# Designing a minibinder against an Agrococcus single-stranded DNA-binding protein

The target was the single-stranded DNA-binding protein of Agrococcus, a member of a family that coats and protects exposed DNA strands. The site lay mostly across its beta strands and adjoining loops, a surface mixing charged, small polar and aromatic side chains.

Target sequence: MNDIITVVGNAATQPEAIQTSTNKSLTRLRVASPKRRFNPERNQWEEVSTNWFTVRAWGKLAEHVKASVQKGQQLIVQGRLKIETNKAENGTTYTNVSIDADTVGVSLQFGTASFQRAATTTAATGESDWARPDDAAEVDRGDPVPVGAEEAPPF

Starting minibinder, 91 residues: GYNINEMNMSDEEDRFRLANLFELIEILGKTEEDRKIIMKFYGLTKKQYDKVYKLKEKIKKKYGAKSSGVFYYMVDKEPDKIIELYEEILQ

The two are predicted to dock like this:
Amino acid sequence: MNDIITVVGNAATQPEAIQTSTNKSLTRLRVASPKRRFNPERNQWEEVSTNWFTVRAWGKLAEHVKASVQKGQQLIVQGRLKIETNKAENGTTYTNVSIDADTVGVSLQFGTASFQRAATTTAATGESDWARPDDAAEVDRGDPVPVGAEEAPPF
Amino acid sequence: GYNINEMNMSDEEDRFRLANLFELIEILGKTEEDRKIIMKFYGLTKKQYDKVYKLKEKIKKKYGAKSSGVFYYMVDKEPDKIIELYEEILQ
Repeated sequence: MNDIITVVGNAATQPEAIQTSTNKSLTRLRVASPKRRFNPERNQWEEVSTNWFTVRAWGKLAEHVKASVQKGQQLIVQGRLKIETNKAENGTTYTNVSIDADTVGVSLQFGTASFQRAATTTAATGESDWARPDDAAEVDRGDPVPVGAEEAPPF
Repeated sequence: GYNINEMNMSDEEDRFRLANLFELIEILGKTEEDRKIIMKFYGLTKKQYDKVYKLKEKIKKKYGAKSSGVFYYMVDKEPDKIIELYEEILQ
């Protein structure tokens, strides 16, 4: 079972992209999600903490993130939350948080954007780049509608 | 790509890149072909790659970690430890 999360935050690093031997792409970046609260005594918002996420994108999404996202942009990231809690030999507990992204958007809260549709994937291999190298056990994602890539919305 | 010998651990992005390397070896370092891709991308010698791999396993054991996600925790909370690992890689 996957825990789905949506995070709004800022790209804190440039995306790092690498291609595997099978031409599958992986892109990673840090996303900082600041937490603010209204201080009624000062009549202003103040930052009280920041949640940090390591965001991973695979396949075509990885390529599009590398091509589209720059450090400093506000992003909306939706994907599968991973939380690992570790206990060191000295008894200290550590937590790390990451998101395997299903989708990434550049926020329009502070600016505008233009969209460029990606080229049709039928020229590549005829298979979509949906699989991730390290999640072979999740081949059945419960997708209810395998209607075909060419029948996707035309936006 | 990068060159491991030219990273600057005062730079938060380079600390993140080092954490990425530790994770990448775990995720993709399963075939010789992908290990060569990783070495080329980060500018690692085989000796440095083997040293990074040994450090990955040592740190995971020390922190009780089941994955290389611990290195992102270290970037966030223990940056001096990431710097020490970098110095060991360059030895």

Every structure here was predicted, and every outcome was computed from the modelled interface rather than measured. Each candidate was made from, and compared with, the best design so far, called the template.

## 1. Gly64Lys

Binder Gly64 sat in a loop, only grazing target Asn86, Lys87 and Ala88. With lysine there, predicted affinity was higher, and the candidate became the template. Lys64 rested against target Glu89, suggesting that a side chain helped the binder reach this target loop.

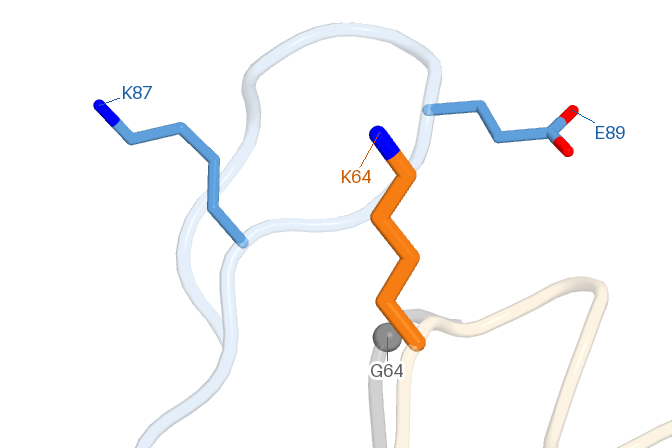
Gly64Lys near target Lys87 and Glu89, with the old residue in gray, the new one in orange and target residues in blue. Throughout, dashed lines are the polar contacts of just the one model drawn; the description keeps to bonds found in a majority of the models.

## 2. Ile59Glu

Ile59, in the binder's third helix, had no consistent contact with the target. The candidate ranked about level with the template and was not kept. Glu59 also stayed clear of the target, which may explain why a charge was tolerated. Elsewhere, binder Lys64 picked up target Ala88 without evident benefit.

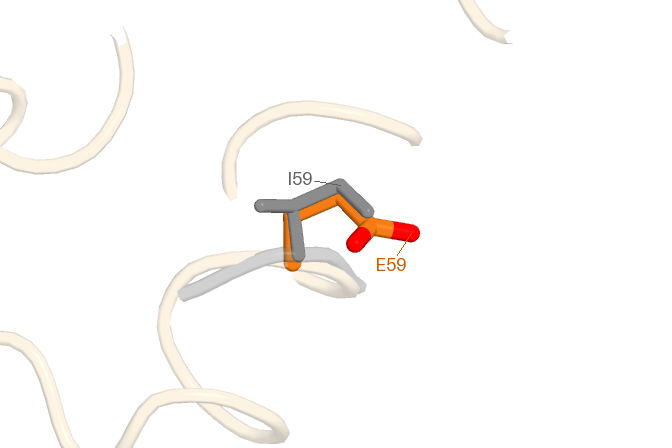
Ile59Glu, with no target residue close enough to be drawn.

## 3. Phe16Asn

In the binder's first helix, Phe16 lay against target Thr13, Arg28, Leu29 and Arg30. The asparagine candidate ranked higher and was carried forward. Asn16 retained contact with Thr13 and Arg30. Meanwhile, the backbone of binder Gly69 gained a hydrogen bond to target Asn96, and binder Tyr72 reached target Arg30. A small polar residue probably suited this arginine-rich patch better, and may have let the fourth helix settle closer.

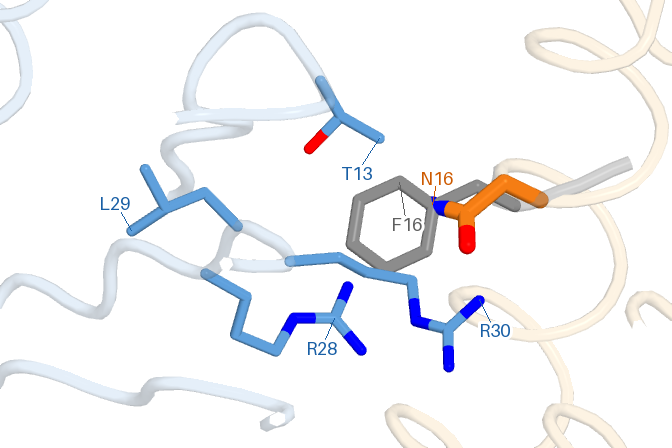
Phe16Asn beside target Thr13, Arg28, Leu29 and Arg30.

## 4. Tyr2Phe

Near the binder's N-terminus, Tyr2 leaned on target Glu16. Removing its hydroxyl left predicted affinity essentially unchanged, and the template stood. Phe2 made the same contact, so the ring appeared sufficient.

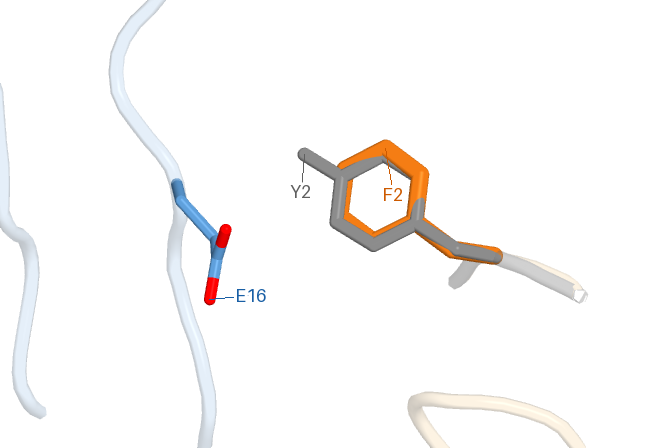
Tyr2Phe beside target Glu16, with the old binder laid onto the new pose.

## 5. Glu78Leu

Binder Glu78 occupied a loop and made no lasting contact with the target. Predicted affinity was far lower with leucine, and the swap was dropped. Leu78 did not engage the target either, and a new hydrogen bond from binder Tyr2 to target Glu16 did not explain the loss.

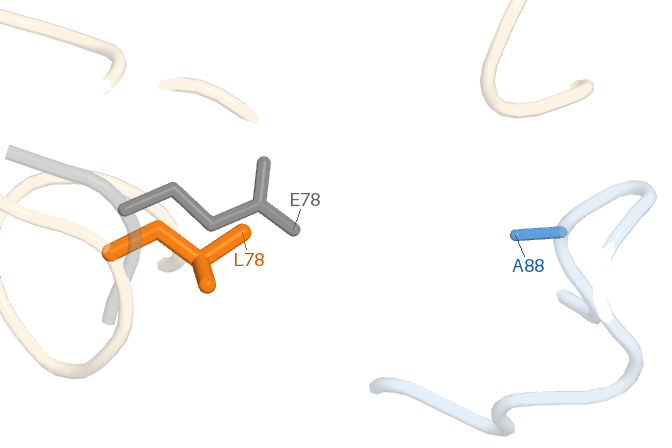
Glu78Leu, shown with target Ala88.

## 6. Leu24Gln/Ala65Asn/Lys66Tyr

Leu24, in the binder's first helix, nestled against target Ile18 and Arg28. In a binder loop, Ala65 skimmed target Glu84, Asn86 and Tyr94, while the Lys66 backbone hydrogen-bonded to Glu84. The candidate ranked far lower and was discarded. It could not be placed reliably on the target. Putting a polar amide against Ile18 may have hurt, but the swaps could not be judged separately.

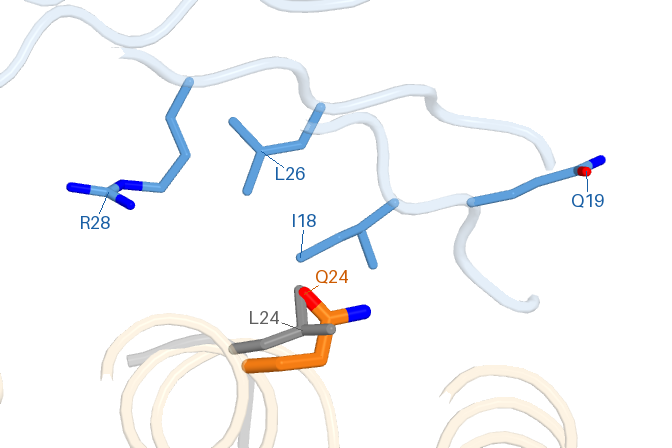
Leu24Gln among target Ile18, Gln19, Leu26 and Arg28.

## 7. Val70Ala

Val70, in the binder's fourth helix, touched target Tyr94. Trimming it to alanine gave much lower predicted affinity, so valine stayed. Ala70 still met Tyr94, but binder Asn16 lost its packing against target Arg30. Added contacts from binder Tyr2 to target Glu16 and from binder Asp34 to target Ser21 did not compensate. A lone methyl group probably covered the aromatic ring too poorly.

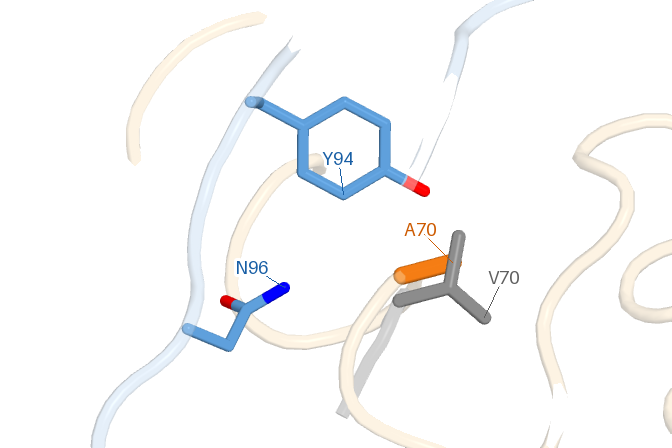
Val70Ala next to target Tyr94 and Asn96.

## 8. Leu24Trp/Ala65Thr/Asp76Ile

Binder Leu24 contacted target Ile18 and Arg28, and binder Ala65 brushed target Glu84, Asn86 and Tyr94. Asp76, in the binder's fourth helix, formed a salt bridge with target Arg30. This combination ranked far below the template and was set aside. No dependable binding pose emerged. Tryptophan may have crowded the leucine's space, and isoleucine could not form the salt bridge, but neither effect was isolated.

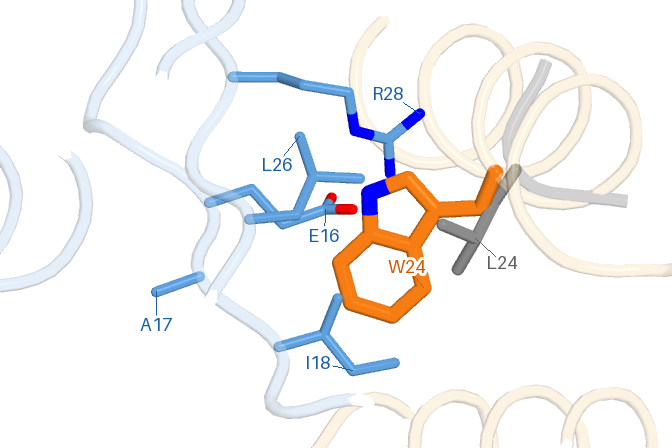
Leu24Trp near target Glu16, Ala17, Ile18, Leu26 and Arg28, with the variant laid onto the template's pose.

## 9. Asp34Glu

From the binder's second helix, Asp34 hydrogen-bonded to both the backbone and side chain of target Ser21. Predicted affinity was far lower with glutamate, and aspartate was retained. The binder's placement became uncertain. Since the charge was unchanged, the likely problem was the extra methylene, which would shift the carboxylate away from its fit with Ser21.

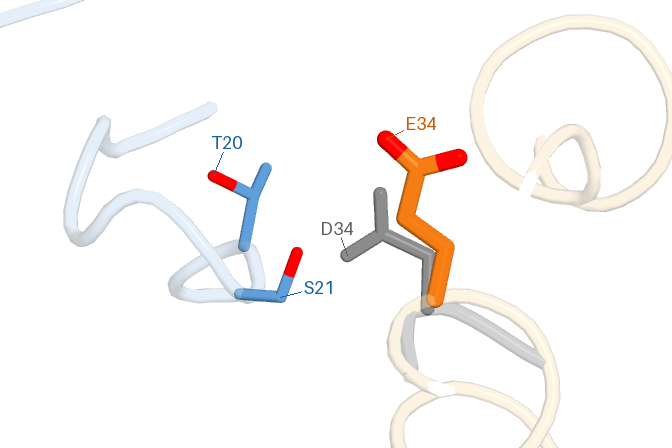
Asp34Glu by target Thr20 and Ser21, with the variant superimposed on the template's pose.

## 10. Glu78Tyr

The binder's loop residue Glu78, which lacked a stable target partner, was swapped for tyrosine. The candidate ranked much lower and was not adopted. Tyr78 found no partner either. Binder Tyr2 gained a hydrogen bond to target Glu16, while binder Asn16 slipped off target Arg30. With both leucine and tyrosine faring poorly, the glutamate may have supported the binder's own conformation, though the contacts did not establish this.

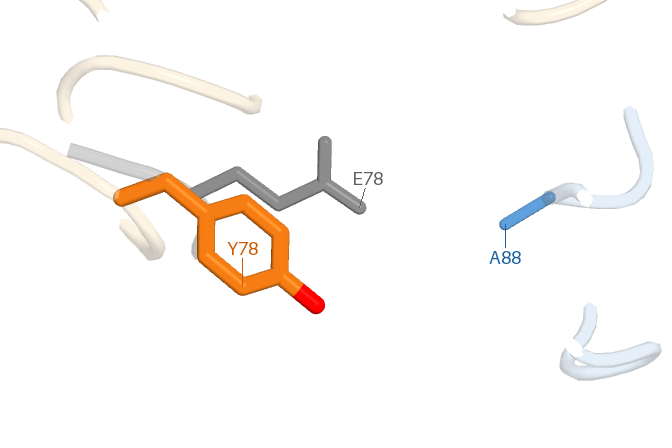
Glu78Tyr, shown with target Ala88.

## 11. Asp34Asn/Phe41Lys/Ser67Asp

In the binder's second helix, Asp34 hydrogen-bonded to target Ser21, and Phe41 covered target Glu16, Ala17 and Ile18. The binder's loop residue Ser67 hydrogen-bonded to target Glu84. Together the swaps gave far lower predicted affinity, and none was kept. The modelled pose was too uncertain to interpret. Possible causes included weaker bonding to Ser21, lost aromatic cover over Ile18, and repulsion between the new aspartate and Glu84.

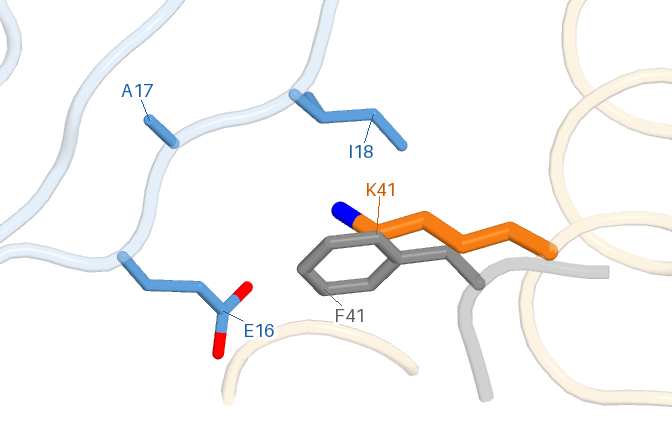
Phe41Lys against target Glu16, Ala17 and Ile18, with the variant laid onto the template's pose.

## 12. Ile59Glu/Lys64Asn/Ser68Ala

In the template, binder Lys64 now only grazed target Asn86. Binder Ile59 and Ser68, in the third and fourth helices, had no persistent target contacts. Predicted affinity was higher, and all three swaps entered the template.

Asn64 hydrogen-bonded through its backbone to target Asn86 and through its side chain to the backbone of target Lys87. Glu59 and Ala68 stayed off the interface, and binder Gly69 lost its bond to target Asn96. The new loop bonds offered a plausible explanation, and Ile59Glu alone had earlier been neutral, but the gain could not be assigned to any one swap.

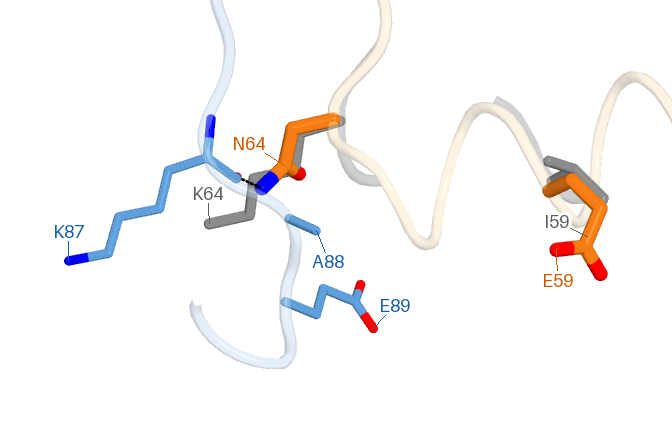
Lys64Asn and Ile59Glu, shown with target Lys87, Ala88 and Glu89.

## 13. Val70Ile

Binder Val70, still against target Tyr94, was lengthened to isoleucine. The ranking hardly moved, and the template kept valine. Ile70 preserved the contact. Taken with the alanine result, this suggested that the position needed at least valine's bulk and gained little from another carbon.

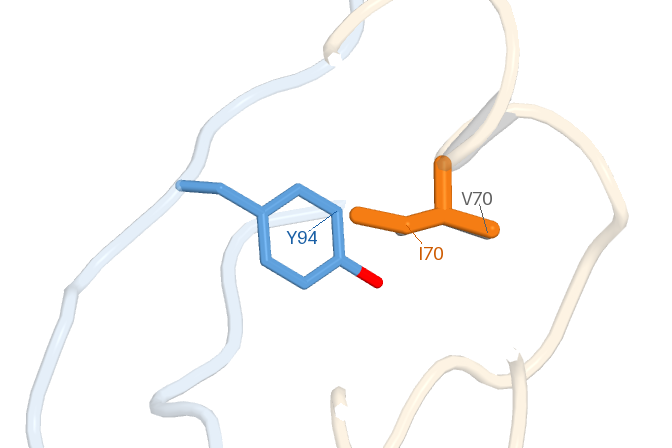
Val70Ile against target Tyr94.

## 14. Asn20Thr

Asn20, in the binder's first helix, lay against target Glu16 and Arg28, hydrogen-bonding to the former by its side chain and the latter by its backbone. Threonine ranked far lower and was rejected.

Thr20 touched and bonded to Arg28 but lost Glu16. Binder Asn16 also lost its hydrogen bond to target Arg30, and binder Leu24 and Phe41 parted from target Arg28 and Glu16, respectively. New polar links from binder Tyr2 and Arg17 to Glu16, and from binder Tyr72 to Arg28, did not make up the difference. Asparagine's longer reach probably helped hold this region in register.

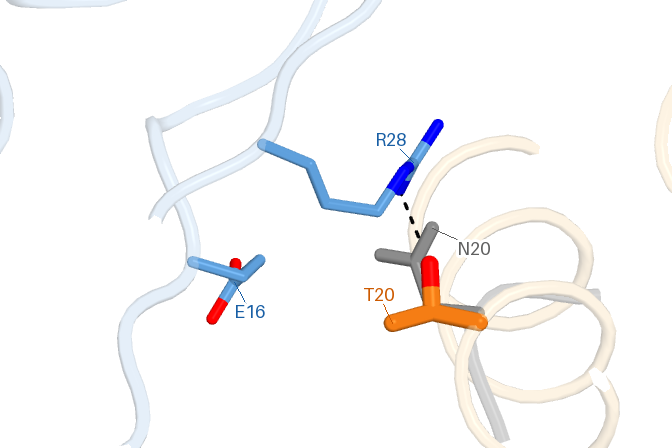
Asn20Thr with target Glu16 and Arg28.

## 15. Thr31Asp

Binder Thr31, in the loop after the first helix, made only glancing contact with target Ser21. Predicted affinity stayed about the same with aspartate, so the template was unchanged. Asp31 hydrogen-bonded to Ser21 while binder Phe41 lost contact with target Ala17, and the changes may have offset each other.

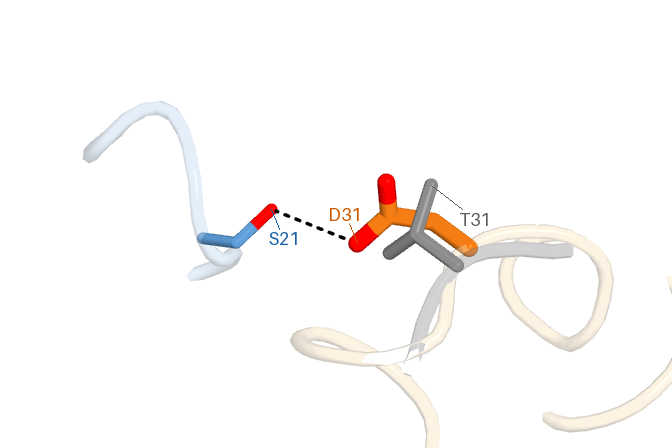
Thr31Asp beside target Ser21.

## 16. Asn16Leu

Binder Asn16 touched target Thr13 and Arg30 and, in this template, also hydrogen-bonded to Arg30. The leucine candidate had much lower predicted affinity and went no further. Leu16 scarcely reached either residue, and binder Glu13 lost its contact with target Thr13 and its bond to the backbone of target Gln14. Binder Tyr2 again gained a bond to target Glu16. As leucine is close to asparagine in size, and phenylalanine had also ranked below asparagine, polarity seemed to matter here.

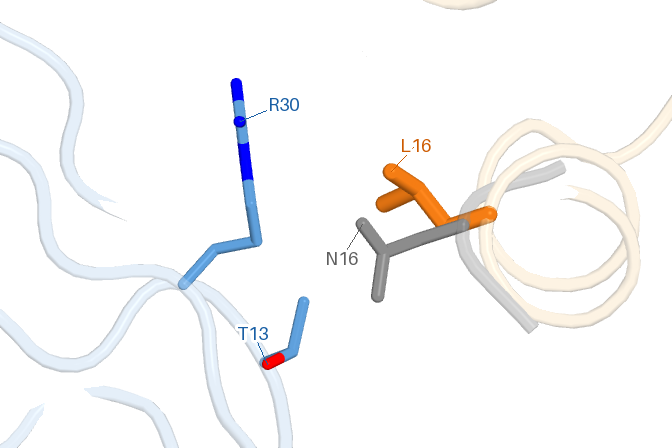
Asn16Leu near target Thr13 and Arg30.

## 17. Tyr2Phe/Asp34Glu/Tyr72Ile

Binder Tyr2 rested on target Glu16, and binder Asp34 hydrogen-bonded to target Ser21. Tyr72, in the binder's fourth helix, lay across target Arg30 and Thr54. The candidate ranked far lower, leaving the template in place.

Phe2 kept its contact, Glu34 touched target Thr20 instead of bonding to Ser21, and Ile72 reached only Arg30. Binder Glu13 lost target Thr13, and binder Asn16 lost target Arg30, although binder Asn20 and Glu23 added contacts with target Arg28 and binder Leu28 met target Leu26. Asp34Glu was a likely contributor, given its earlier result alone, whereas Tyr2Phe alone had been neutral. The effect of Tyr72Ile remained unresolved.

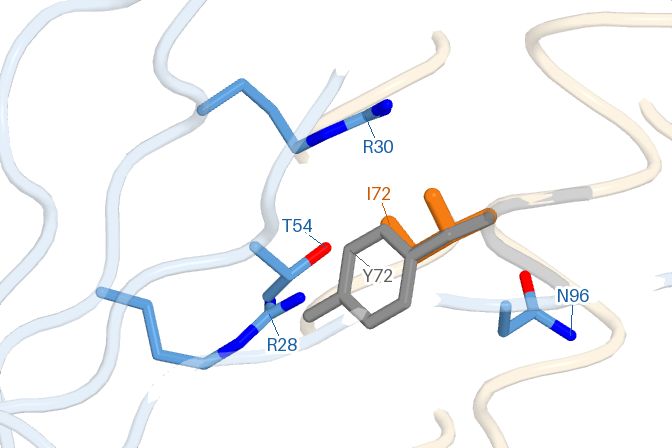
Tyr72Ile among target Arg28, Arg30, Thr54 and Asn96.

## Final design and the target's preferences

The best design was candidate 12, which carried Phe16Asn/Ile59Glu/Gly64Asn/Ser68Ala relative to the start. It ranked far higher than the starting minibinder, and its interface was predicted with confidence.

Final sequence: GYNINEMNMSDEEDRNRLANLFELIEILGKTEEDRKIIMKFYGLTKKQYDKVYKLKEKEKKKYNAKSAGVFYYMVDKEPDKIIELYEEILQ

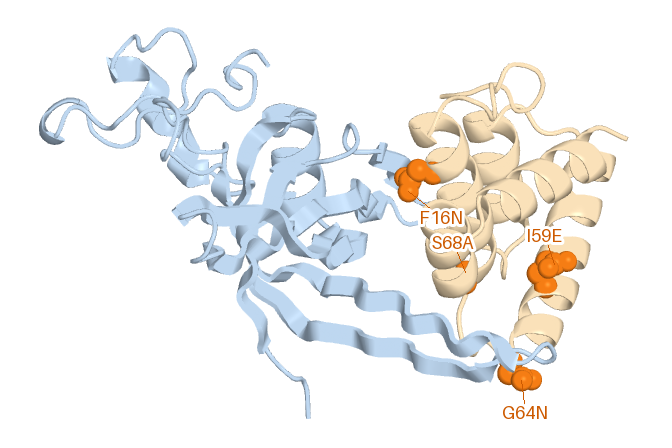
The whole final complex, with the target in pale blue, the binder in pale orange and side chains that differ from the start as orange spheres.

The predictions favored polar side chains facing the target's charged strands: asparagine at binder position 16 for target Arg30, and at position 20 for target Glu16 and Arg28. A short aspartate at binder position 34 suited target Ser21, and valine or isoleucine at position 70 suited target Tyr94. At binder position 64, lysine ranked above glycine, and the best design used an asparagine bonded to the target backbone.

Other modelled contacts were never tested singly. Binder Leu24, Ile37 and Phe41 enclosed target Ile18, binder Ile27 met target Trp58, and binder Tyr63 and Tyr73 lay against target Tyr94. Binder Glu23 formed salt bridges with target Arg28 and Arg56, as binder Asp76 did with target Arg30.

In the binder, the predictions disfavored hydrophobic residues at position 16, threonine at 20, a longer acid at 34, alanine at 70, and leucine or tyrosine at 78, even though that position lay off the interface. An added hydrogen bond was not enough by itself, since the one from binder Tyr2 to target Glu16 appeared repeatedly in candidates with much lower predicted affinity.